Residue swaps in a nanobody against a Thalassotalea thioredoxin-family protein

Target, a thiol-disulfide isomerase/thioredoxin from Thalassotalea (possibly one domain of it): MFLNNRIKVFLIALSFTTNSFASVEKQSANKPTMAIGNINSEQLLSTYTDFSQEFEAFSVSEAEMKQVAAWPNTVTIDVFFGSWCHDSVREVPRLLKAVNKQVKVNLIGLDYLKSEPLGRALQAEIKFTPTFIVYLNNKELGRIVERPTGSLVTDIDNLIKTAS
Binder, a nanobody (single-domain antibody), as it stands at the start: QVQLVESGGRLVQTGGSLRLSCAASGDTSSINSVGWFRQAPGKEREFVAAIIFSNGNTYYADSVAGRFTISRDNAKNTVALQMNSLKPEDTAIYYCAAVVRLPDRPYTDYWGQGTQVTVSS

A model of the two together, with the target as the first chain:
């Protein structure tokens, strides 16, 4: 009686433990490769769980929403990031949520050497990730590198206001 | 403006070779790099190979490294992809793309219409 109950409990626990190990192995085996080159925001958020977790957790302030809504429709942003980079995991999803598809954002993933195969980072002289290059009417206004001073949206807003 | 036309795609047997060509016309002096990409049915487009014009550096996806070679012919304004030891998983539409960037301006990417490569067993 007692032995049969212990055997059933152990078999259930071993099966659960095996499923836990299989889940970890599947997660590790299914870990996406480094994001390299052009990637759209939907693909980034669906493929890289740490980016999507930050996206969901971030709350856009009313002030940030008003700033983005006031930007000219000719504002665009190039984002050079590392899918391996902690600062990129924090700042890139926050930007994507705050702009809420109101602004054209070009996402370019880089390797550990800050490069990608078509040489976009070399041409833009990228040294650190993330780097946000802000354009108005196809002319570079400035860059935010690694971390914003305030919020990322507010730092971008200041570049736009200074150019205006 | 840059126009790109791919050529050379066809049906080949496993283990065979094929050479693709990407002919560029228009403002070709502004091209910074050319890459090859491919898309198989039901899959996302994936990177294959690239050449950077300023330094001649080449890059290859792991799946094609050692089998494919990208090269540039400046005299003909062409970029070629030599494909050796072809496998059925190389079956795809192959696209070339050119990246243009002028100082202080965003990128412009130009794409060809694609050329079909089919590798049979």
């Amino acid at each position: 009686m007692f032995l049969n109950n212990r055997i059933k409990v152990f078999l259930i626990a071993l099966s659960f433990t095996t499923n836990s190990f299989a889940s970890v192995e599947k997660q590790s085996a299914n870990k996406p490769t480094m994001a390299i080159g052009n990637i759209n925001s939907e693909q980034l958020l669906s493929t890289y769980t740490d980016f999507s977790q930050e996206f969901e957790a971030f709350s856009v302030s009313e002030a940030e929403m008003k700033q983005v809504a006031a930007w000219p429709n000719t504002v665009t942003i190039d984002v050079f990031f590392g899918s391996w980079c902690h600062d990129s995991v924090r700042e890139v999803p926050r930007l994507l949520k705050a702009v809420n598809k109101q602004v054209k954002v070009n996402l370019i993933g880089l390797d550990y050497l800050k490069s990608e195969p078509l040489g976009r980072a070399l041409q833009a002289e990228i040294k650190f990730t993330p780097t946000f290059i802000v354009y108005l009417n196809n002319k570079e206004l400035g860059r935010i590198v690694e971390r914003p001073t305030g919020s990322l949206v507010t730092d971008i807003d200041n570049l736009i206001k200074t150019a205006s | 403006q840059v126009q790109l036309v791919e050529s050379g795609g066809r049906l080949v047997q496993t283990g065979g070779s094929l050479r693709l060509s990407c002919a560029a016309s228009g403002d070709t002096s502004s091209i910074n790099s050319v890459g090859w990409f491919r898309q198989a049915p039901g899959k996302e487009r994936e990177f294959v190979a690239a050449i950077i014009f300023s330094n001649g550096n080449t890059y290859y996806a792991d799946s094609v490294a050692g089998r494919f070679t990208i090269s540039r012919d400046n005299a003909k304004n062409t970029v070629a992809l030599q494909m050796n030891s072809l496998k059925p998983e190389d079956t795809a539409i192959y696209y070339c793309a050119a990246v243009v960037r002028l100082p202080d301006r965003p990128y412009t990417d130009y794409w060809g219409q694609g050329t079909q490569v089919t590798v049979s067993s």

Both chains are numbered sequentially from the first residue shown, so the nanobody numbers follow no antibody scheme. The structures and binding effects here are all computed estimates, and only experiments could confirm them.

The modelled site on the target has three parts. A loop offers Pro117 and Leu118, a greasy patch. The helix after it presents Arg120, Gln123 and Ala124. Neighbouring strands supply Asp78, Phe80, Ile108, Tyr135, Glu140 and Arg143, with Asn138 in a loop beside them.

The starting nanobody covers the loop with framework residues Phe37 and Phe47, with Ser33 from CDR1, with Ala50, Ile52 and Tyr59 from CDR2, and with Val99 from CDR3. The rest of CDR3 reaches the helix and strands: Tyr107 sits among Asp78, Phe80, Ile108 and Arg120, while Asp109 forms a salt bridge with Arg120. Each mutant below is compared with the incumbent, the best design so far, and replaces it only if predicted to bind better.

Q: Does the R101P + D104E variant weaken or strengthen the predicted association of the binder with the target?
A: Strengthens it, so both swaps carry forward. In CDR3, Arg101 has a salt bridge with the target's Glu140 but also lies near the like-charged Arg143; Pro101 gives up both and rests on Gln123. Glu104 keeps Asp104's backbone hydrogen bond with Glu140 and adds contact with Lys139. The pose also shifts, and the binder's Arg105 gains a salt bridge with the target's Asp78. That new charge pairing may help, but the two swaps came together, so neither can take the credit.

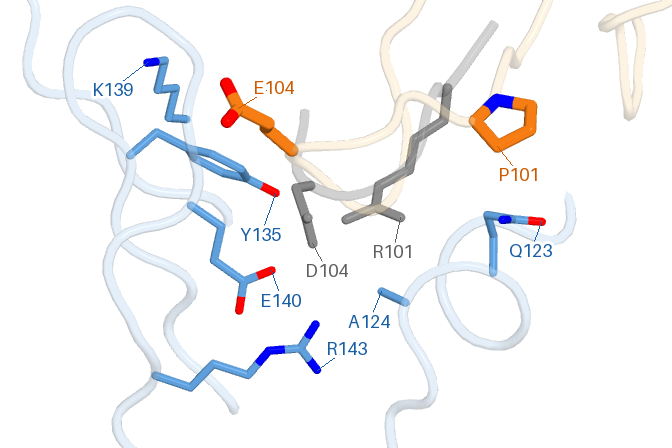
R101P and D104E in close-up, old side chains gray, new ones orange, and target residues Gln123, Ala124, Tyr135, Lys139, Glu140 and Arg143 blue. Dashes in these pictures mark polar contacts in a single prediction; some don't hold up in repeat predictions, and the text doesn't count them.

Q: Describe the change in predicted affinity resulting from E104D + Y107T.
A: Predicted affinity falls, and by a large margin; the incumbent stays. Asp104 still meets the target's Lys139, but the backbone hydrogen bond with Glu140 is gone. Thr107 keeps Tyr107's hydrogen bond to Asp78 and touches Phe80 and Arg120. Nearby, the binder's Pro106 loses its backbone hydrogen bond to Gln123. Threonine is smaller than tyrosine and has no ring, so it probably fills this pocket less well, though the pairing leaves the blame unassigned.

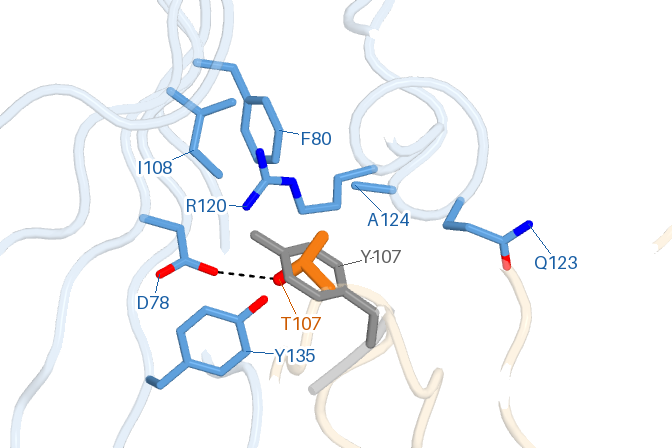
Y107T in close-up, with target residues Asp78, Phe80, Ile108, Arg120, Gln123, Ala124 and Tyr135.

Q: I'd be very thankful if you could tell me whether the R105S variant is predicted to lose or gain affinity relative to the incumbent.
A: It loses affinity, heavily, and is not kept. In the incumbent, Arg105 of CDR3 forms a salt bridge with the target's Asp78, lies against Tyr135 and hydrogen-bonds to Asn138. The mutant gives no reliable pose, so Ser105's own contacts can't be read. The likely reason is charge: serine is short and neutral, and cannot replace the salt bridge.

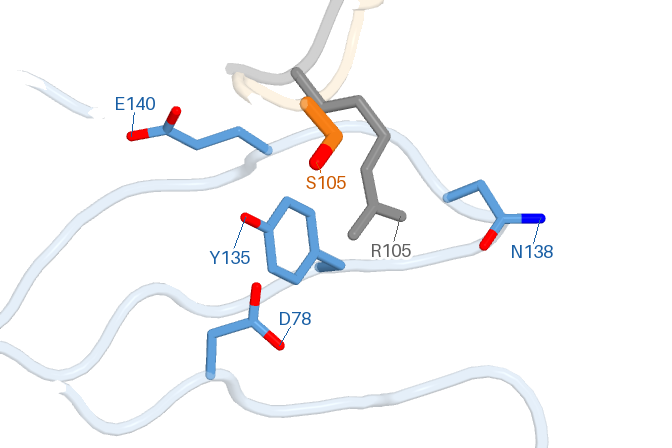
R105S laid onto the earlier design's pose, with target residues Asp78, Tyr135, Asn138 and Glu140.

Q: Say what P106T is predicted to do to the interaction with the target.
A: It loosens the interaction greatly, and the incumbent is unchanged. Pro106, in the middle of CDR3, makes a backbone hydrogen bond to the target's Gln123 and nestles against Ala124 and Tyr135. With Thr106 the model settles on no trustworthy placement, so there are no new contacts to compare. Perhaps the loop relies on proline's rigid ring to hold its shape, which threonine lacks.

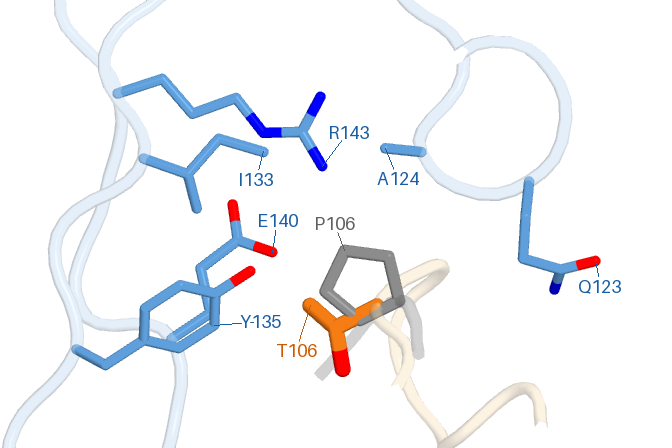
P106T laid onto the earlier design's pose, with target residues Gln123, Ala124, Ile133, Tyr135, Glu140 and Arg143.

Q: quick q: is Y59F predicted to make the binder bind the target better?
A: No, binding stays about the same, and the incumbent keeps Tyr59. This CDR2 residue sits at the edge of the interface, where it only grazes the target's Pro117, and Phe59 does likewise. The swap removes just a hydroxyl, which had no modelled partner on the target, so a neutral result is unsurprising.

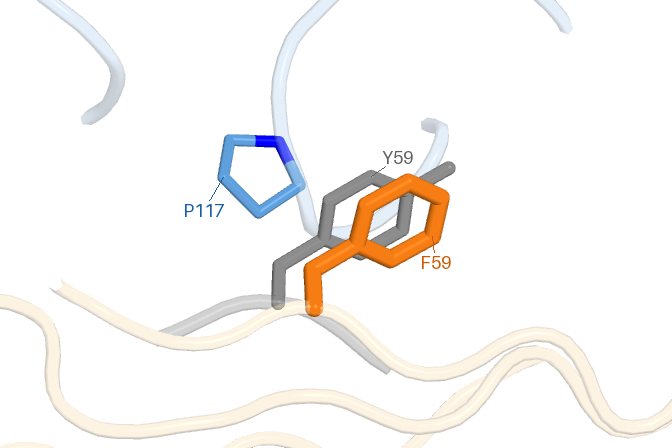
Y59F in close-up, with target residue Pro117.

Q: Should Y107F go into the affinity-maturation round?
A: Yes; it is predicted to boost binding, and it joins the incumbent. Tyr107 has a hydrogen bond to the target's Asp78 and lies against Phe80 and Arg120. Phe107 gives up that hydrogen bond, keeps the other two neighbours and adds Ile108 and Ala124. An aromatic ring without a polar group probably suits these largely greasy surroundings better. Close by, the binder's Ser33 and Ala50 also gain contact with Leu118.

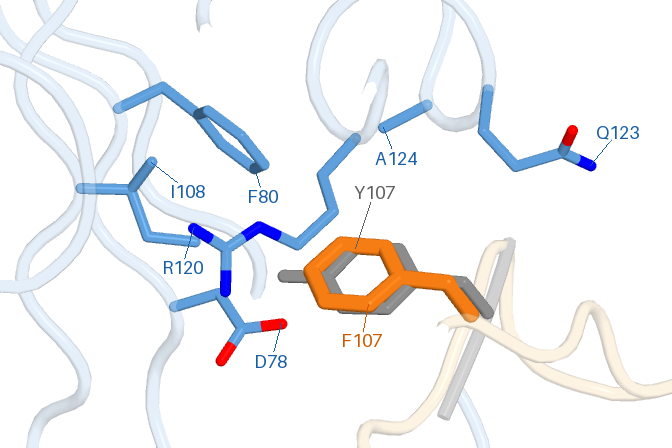
Y107F in close-up, with target residues Asp78, Phe80, Ile108, Arg120, Gln123 and Ala124.

Q: Does the P106Q variant weaken or strengthen the predicted association of the binder with the target?
A: Weakens it, by a wide margin, so Pro106 remains. The incumbent's proline has its backbone hydrogen bond to the target's Gln123 and its contacts with Ala124 and Tyr135. Gln106 yields no dependable pose, so its contacts are unknown. Glutamine is flexible and polar where proline is rigid, which may leave the loop less well held.

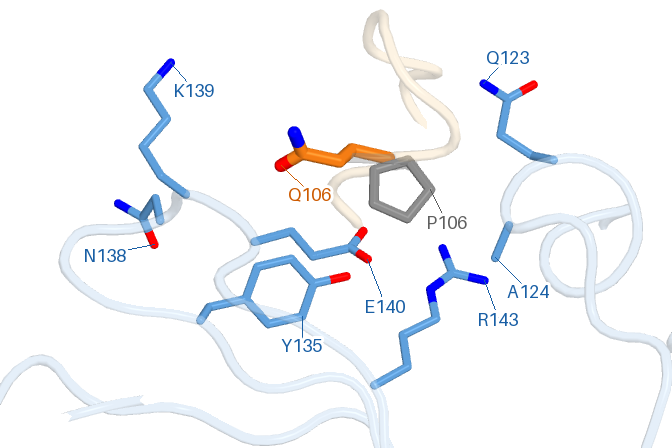
P106Q in close-up, with target residues Gln123, Ala124, Tyr135, Asn138, Lys139, Glu140 and Arg143.

Q: Describe the change in predicted affinity resulting from S33E + F107R.
A: Predicted affinity falls sharply, and neither swap is kept. In the incumbent, Ser33 of CDR1 uses its side chain to hydrogen-bond to the backbone of the target's Leu118, while Phe107 lies among Phe80, Ile108, Arg120 and Ala124. The model offers no firm position for either new residue. Arg107 would put a positive charge beside the target's Arg120, a plausible source of trouble, but the swaps were made together and their shares can't be separated.

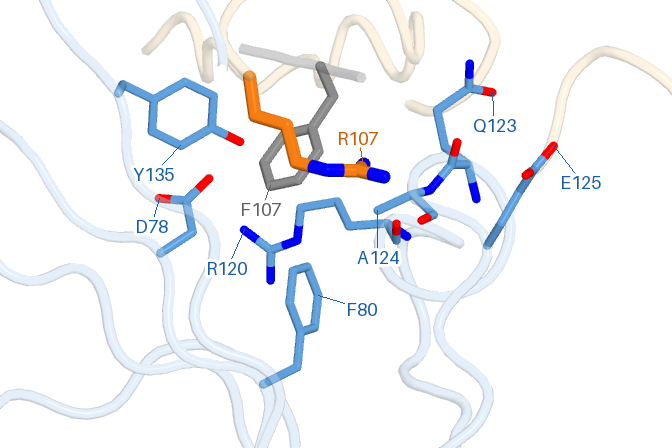
F107R laid onto the earlier design's pose, with target residues Asp78, Phe80, Arg120, Gln123, Ala124, Glu125 and Tyr135.

Q: I'd be very thankful if you could tell me whether the V99Q variant is predicted to lose or gain affinity relative to the incumbent.
A: It loses affinity, and a lot of it; Val99 stays. At the start of CDR3, Val99 touches the target's Leu118 and Arg120, and Gln99 touches the same two. The one listed loss is the binder's Ala50 coming away from Leu118. Contacts this similar don't really explain so large a drop, though a polar amide against the greasy Leu118 may be part of it.

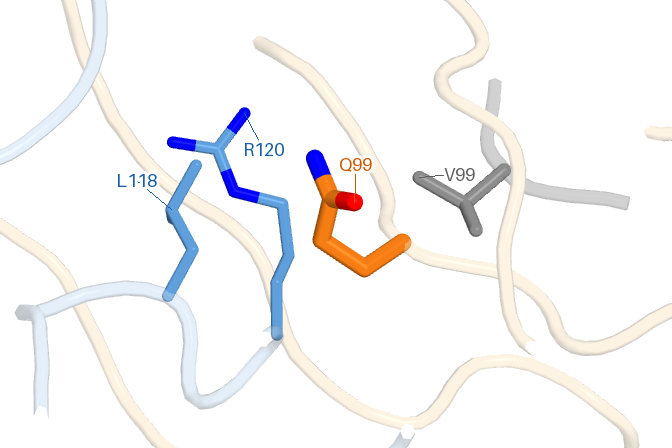
V99Q in close-up, with target residues Leu118 and Arg120.

Q: Say what A50M is predicted to do to the interaction with the target.
A: It loosens the interaction considerably, so the incumbent holds its place. Ala50, in CDR2, sits against the target's Pro117 and Leu118, and Met50 still reaches both. Around it, however, the binder's Ser33 and Ile52 lose their packing with Leu118, and Glu44 loses its hydrogen bond to Asn40. Methionine's longer side chain probably crowds its neighbours.

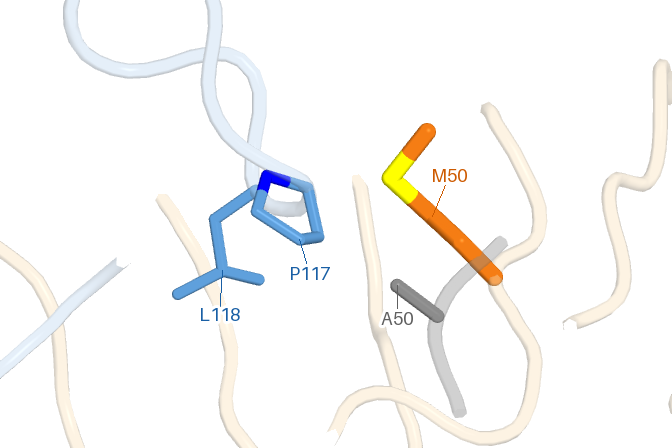
A50M in close-up, with target residues Pro117 and Leu118.

Q: quick q: is P106H predicted to make the binder bind the target better?
A: No, it binds much worse, and the incumbent is untouched. Again the starting point is Pro106, with its backbone hydrogen bond to the target's Gln123 and its contacts with Ala124 and Tyr135. His106 has a ring, but in its side chain rather than tied into the backbone, so it would not stiffen the loop as proline does. The model reaches no confident placement, so that remains a guess.

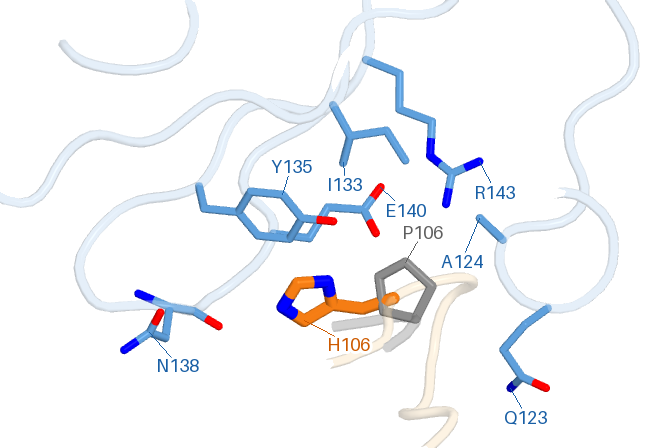
P106H laid onto the earlier design's pose, with target residues Gln123, Ala124, Ile133, Tyr135, Asn138, Glu140 and Arg143.

Q: Should P106V go into the affinity-maturation round?
A: No; it is predicted to undermine binding badly, and Pro106 is retained. This time the new contacts can be read. Val106 sits against the target's Gln123 and Ala124, but the backbone hydrogen bond to Gln123 and the contact with Tyr135 are missing, and the binder's Phe107 loses Ala124. Valine is greasy like proline, so greasiness alone appears not to be enough here.

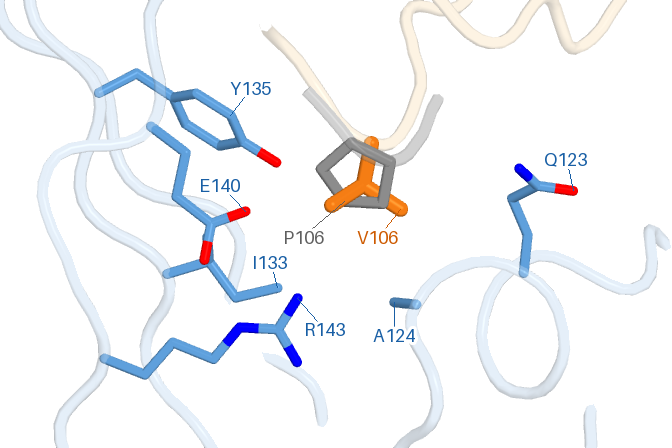
P106V in close-up, with target residues Gln123, Ala124, Ile133, Tyr135, Glu140 and Arg143.

Q: Does the N32I variant weaken or strengthen the predicted association of the binder with the target?
A: Strengthens it, and Ile32 enters the incumbent. Asn32, in CDR1, has a hydrogen bond to the target's Gln123. Ile32 trades it for packing against the same residue. A greasy side chain loses little when it leaves water, which may outweigh the lost hydrogen bond.

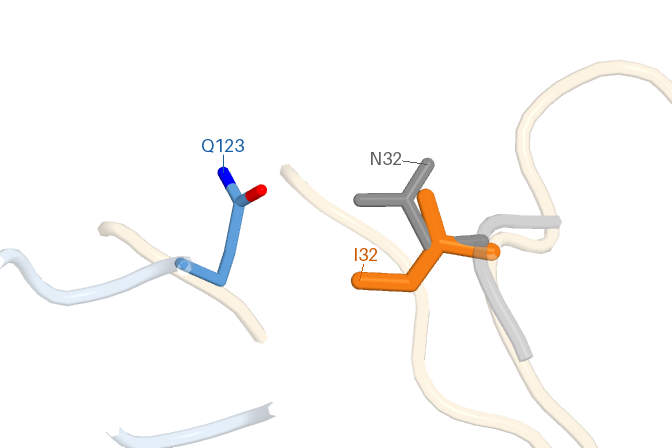
N32I in close-up, with target residue Gln123.

Q: Describe the change in predicted affinity resulting from S33L.
A: Predicted affinity falls steeply, so Ser33 is kept. Its side chain hydrogen-bonds to the backbone of the target's Leu118 and also rests against that residue. Leu33 cannot form the hydrogen bond and is bulkier, either of which could hurt. No convincing pose emerges to show which matters.

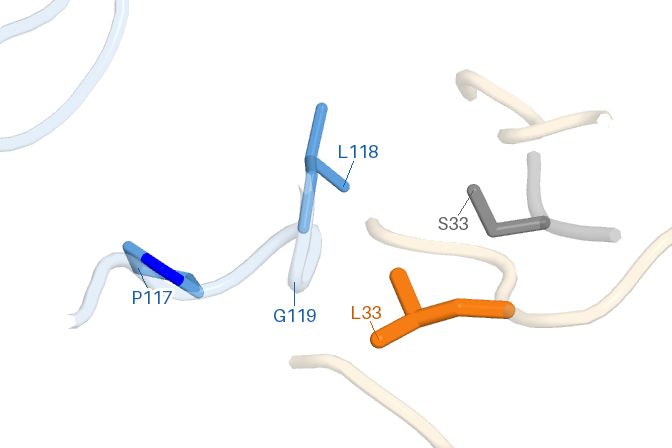
S33L in close-up, with target residues Pro117, Leu118 and Gly119.

Q: I'd be very thankful if you could tell me whether the P106I variant is predicted to lose or gain affinity relative to the incumbent.
A: It loses affinity, by a large amount, and is set aside. Ile106 meets the target's Gln123 and Ala124 and even adds Ile133, but Pro106's backbone hydrogen bond to Gln123 and its contact with Tyr135 disappear. The pose shifts, and the binder's Phe107 drops Ala124. Extra greasy contact evidently doesn't make up for losing proline, perhaps because the loop no longer keeps its shape.

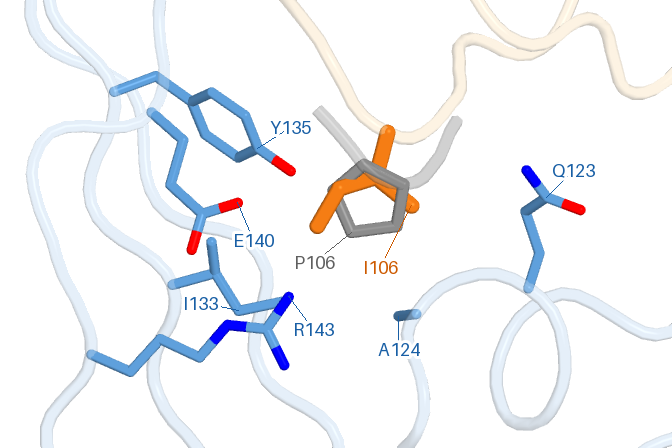
P106I in close-up, with target residues Gln123, Ala124, Ile133, Tyr135, Glu140 and Arg143.

The best design overall is therefore the starting nanobody with N32I + R101P + D104E + Y107F, predicted to bind far better than the start.

Final binder: QVQLVESGGRLVQTGGSLRLSCAASGDTSSIISVGWFRQAPGKEREFVAAIIFSNGNTYYADSVAGRFTISRDNAKNTVALQMNSLKPEDTAIYYCAAVVPLPERPFTDYWGQGTQVTVSS

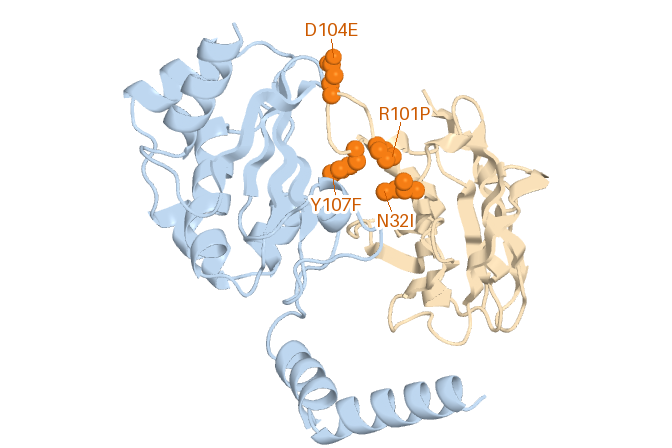
The whole final complex, target pale blue and binder pale orange, with the side chains that differ from the start as orange spheres.

What does this target want from a binder? The predictions favor a snug, mostly greasy cover over Pro117 and Leu118. Position 50 does best with small alanine rather than methionine, and position 99 with valine rather than glutamine. Position 33 favors serine, small and able to hydrogen-bond to the backbone of Leu118; leucine fails there, and so does glutamate, though only alongside another swap. Position 59 tolerates Tyr or Phe.

Over the helix and strands, position 107 favors a phenylalanine ring among Phe80, Arg120 and Ala124. Tyrosine is predicted to be weaker, and threonine and arginine appeared only in poor double mutants. Position 106 is the strictest: Thr, Gln, His, Val and Ile all fall far short of proline. Position 105 favors arginine, which pairs with Asp78, over serine. Position 32 favors greasy isoleucine against Gln123 over asparagine. Pro101 and Glu104 look good as a pair, but their separate worth is unknown. Asp109, in a salt bridge with Arg120, was never varied, so keeping it is simply the cautious choice. The things to avoid are bulk at position 50, loss of the charge at 105, and any of the tested replacements for Pro106.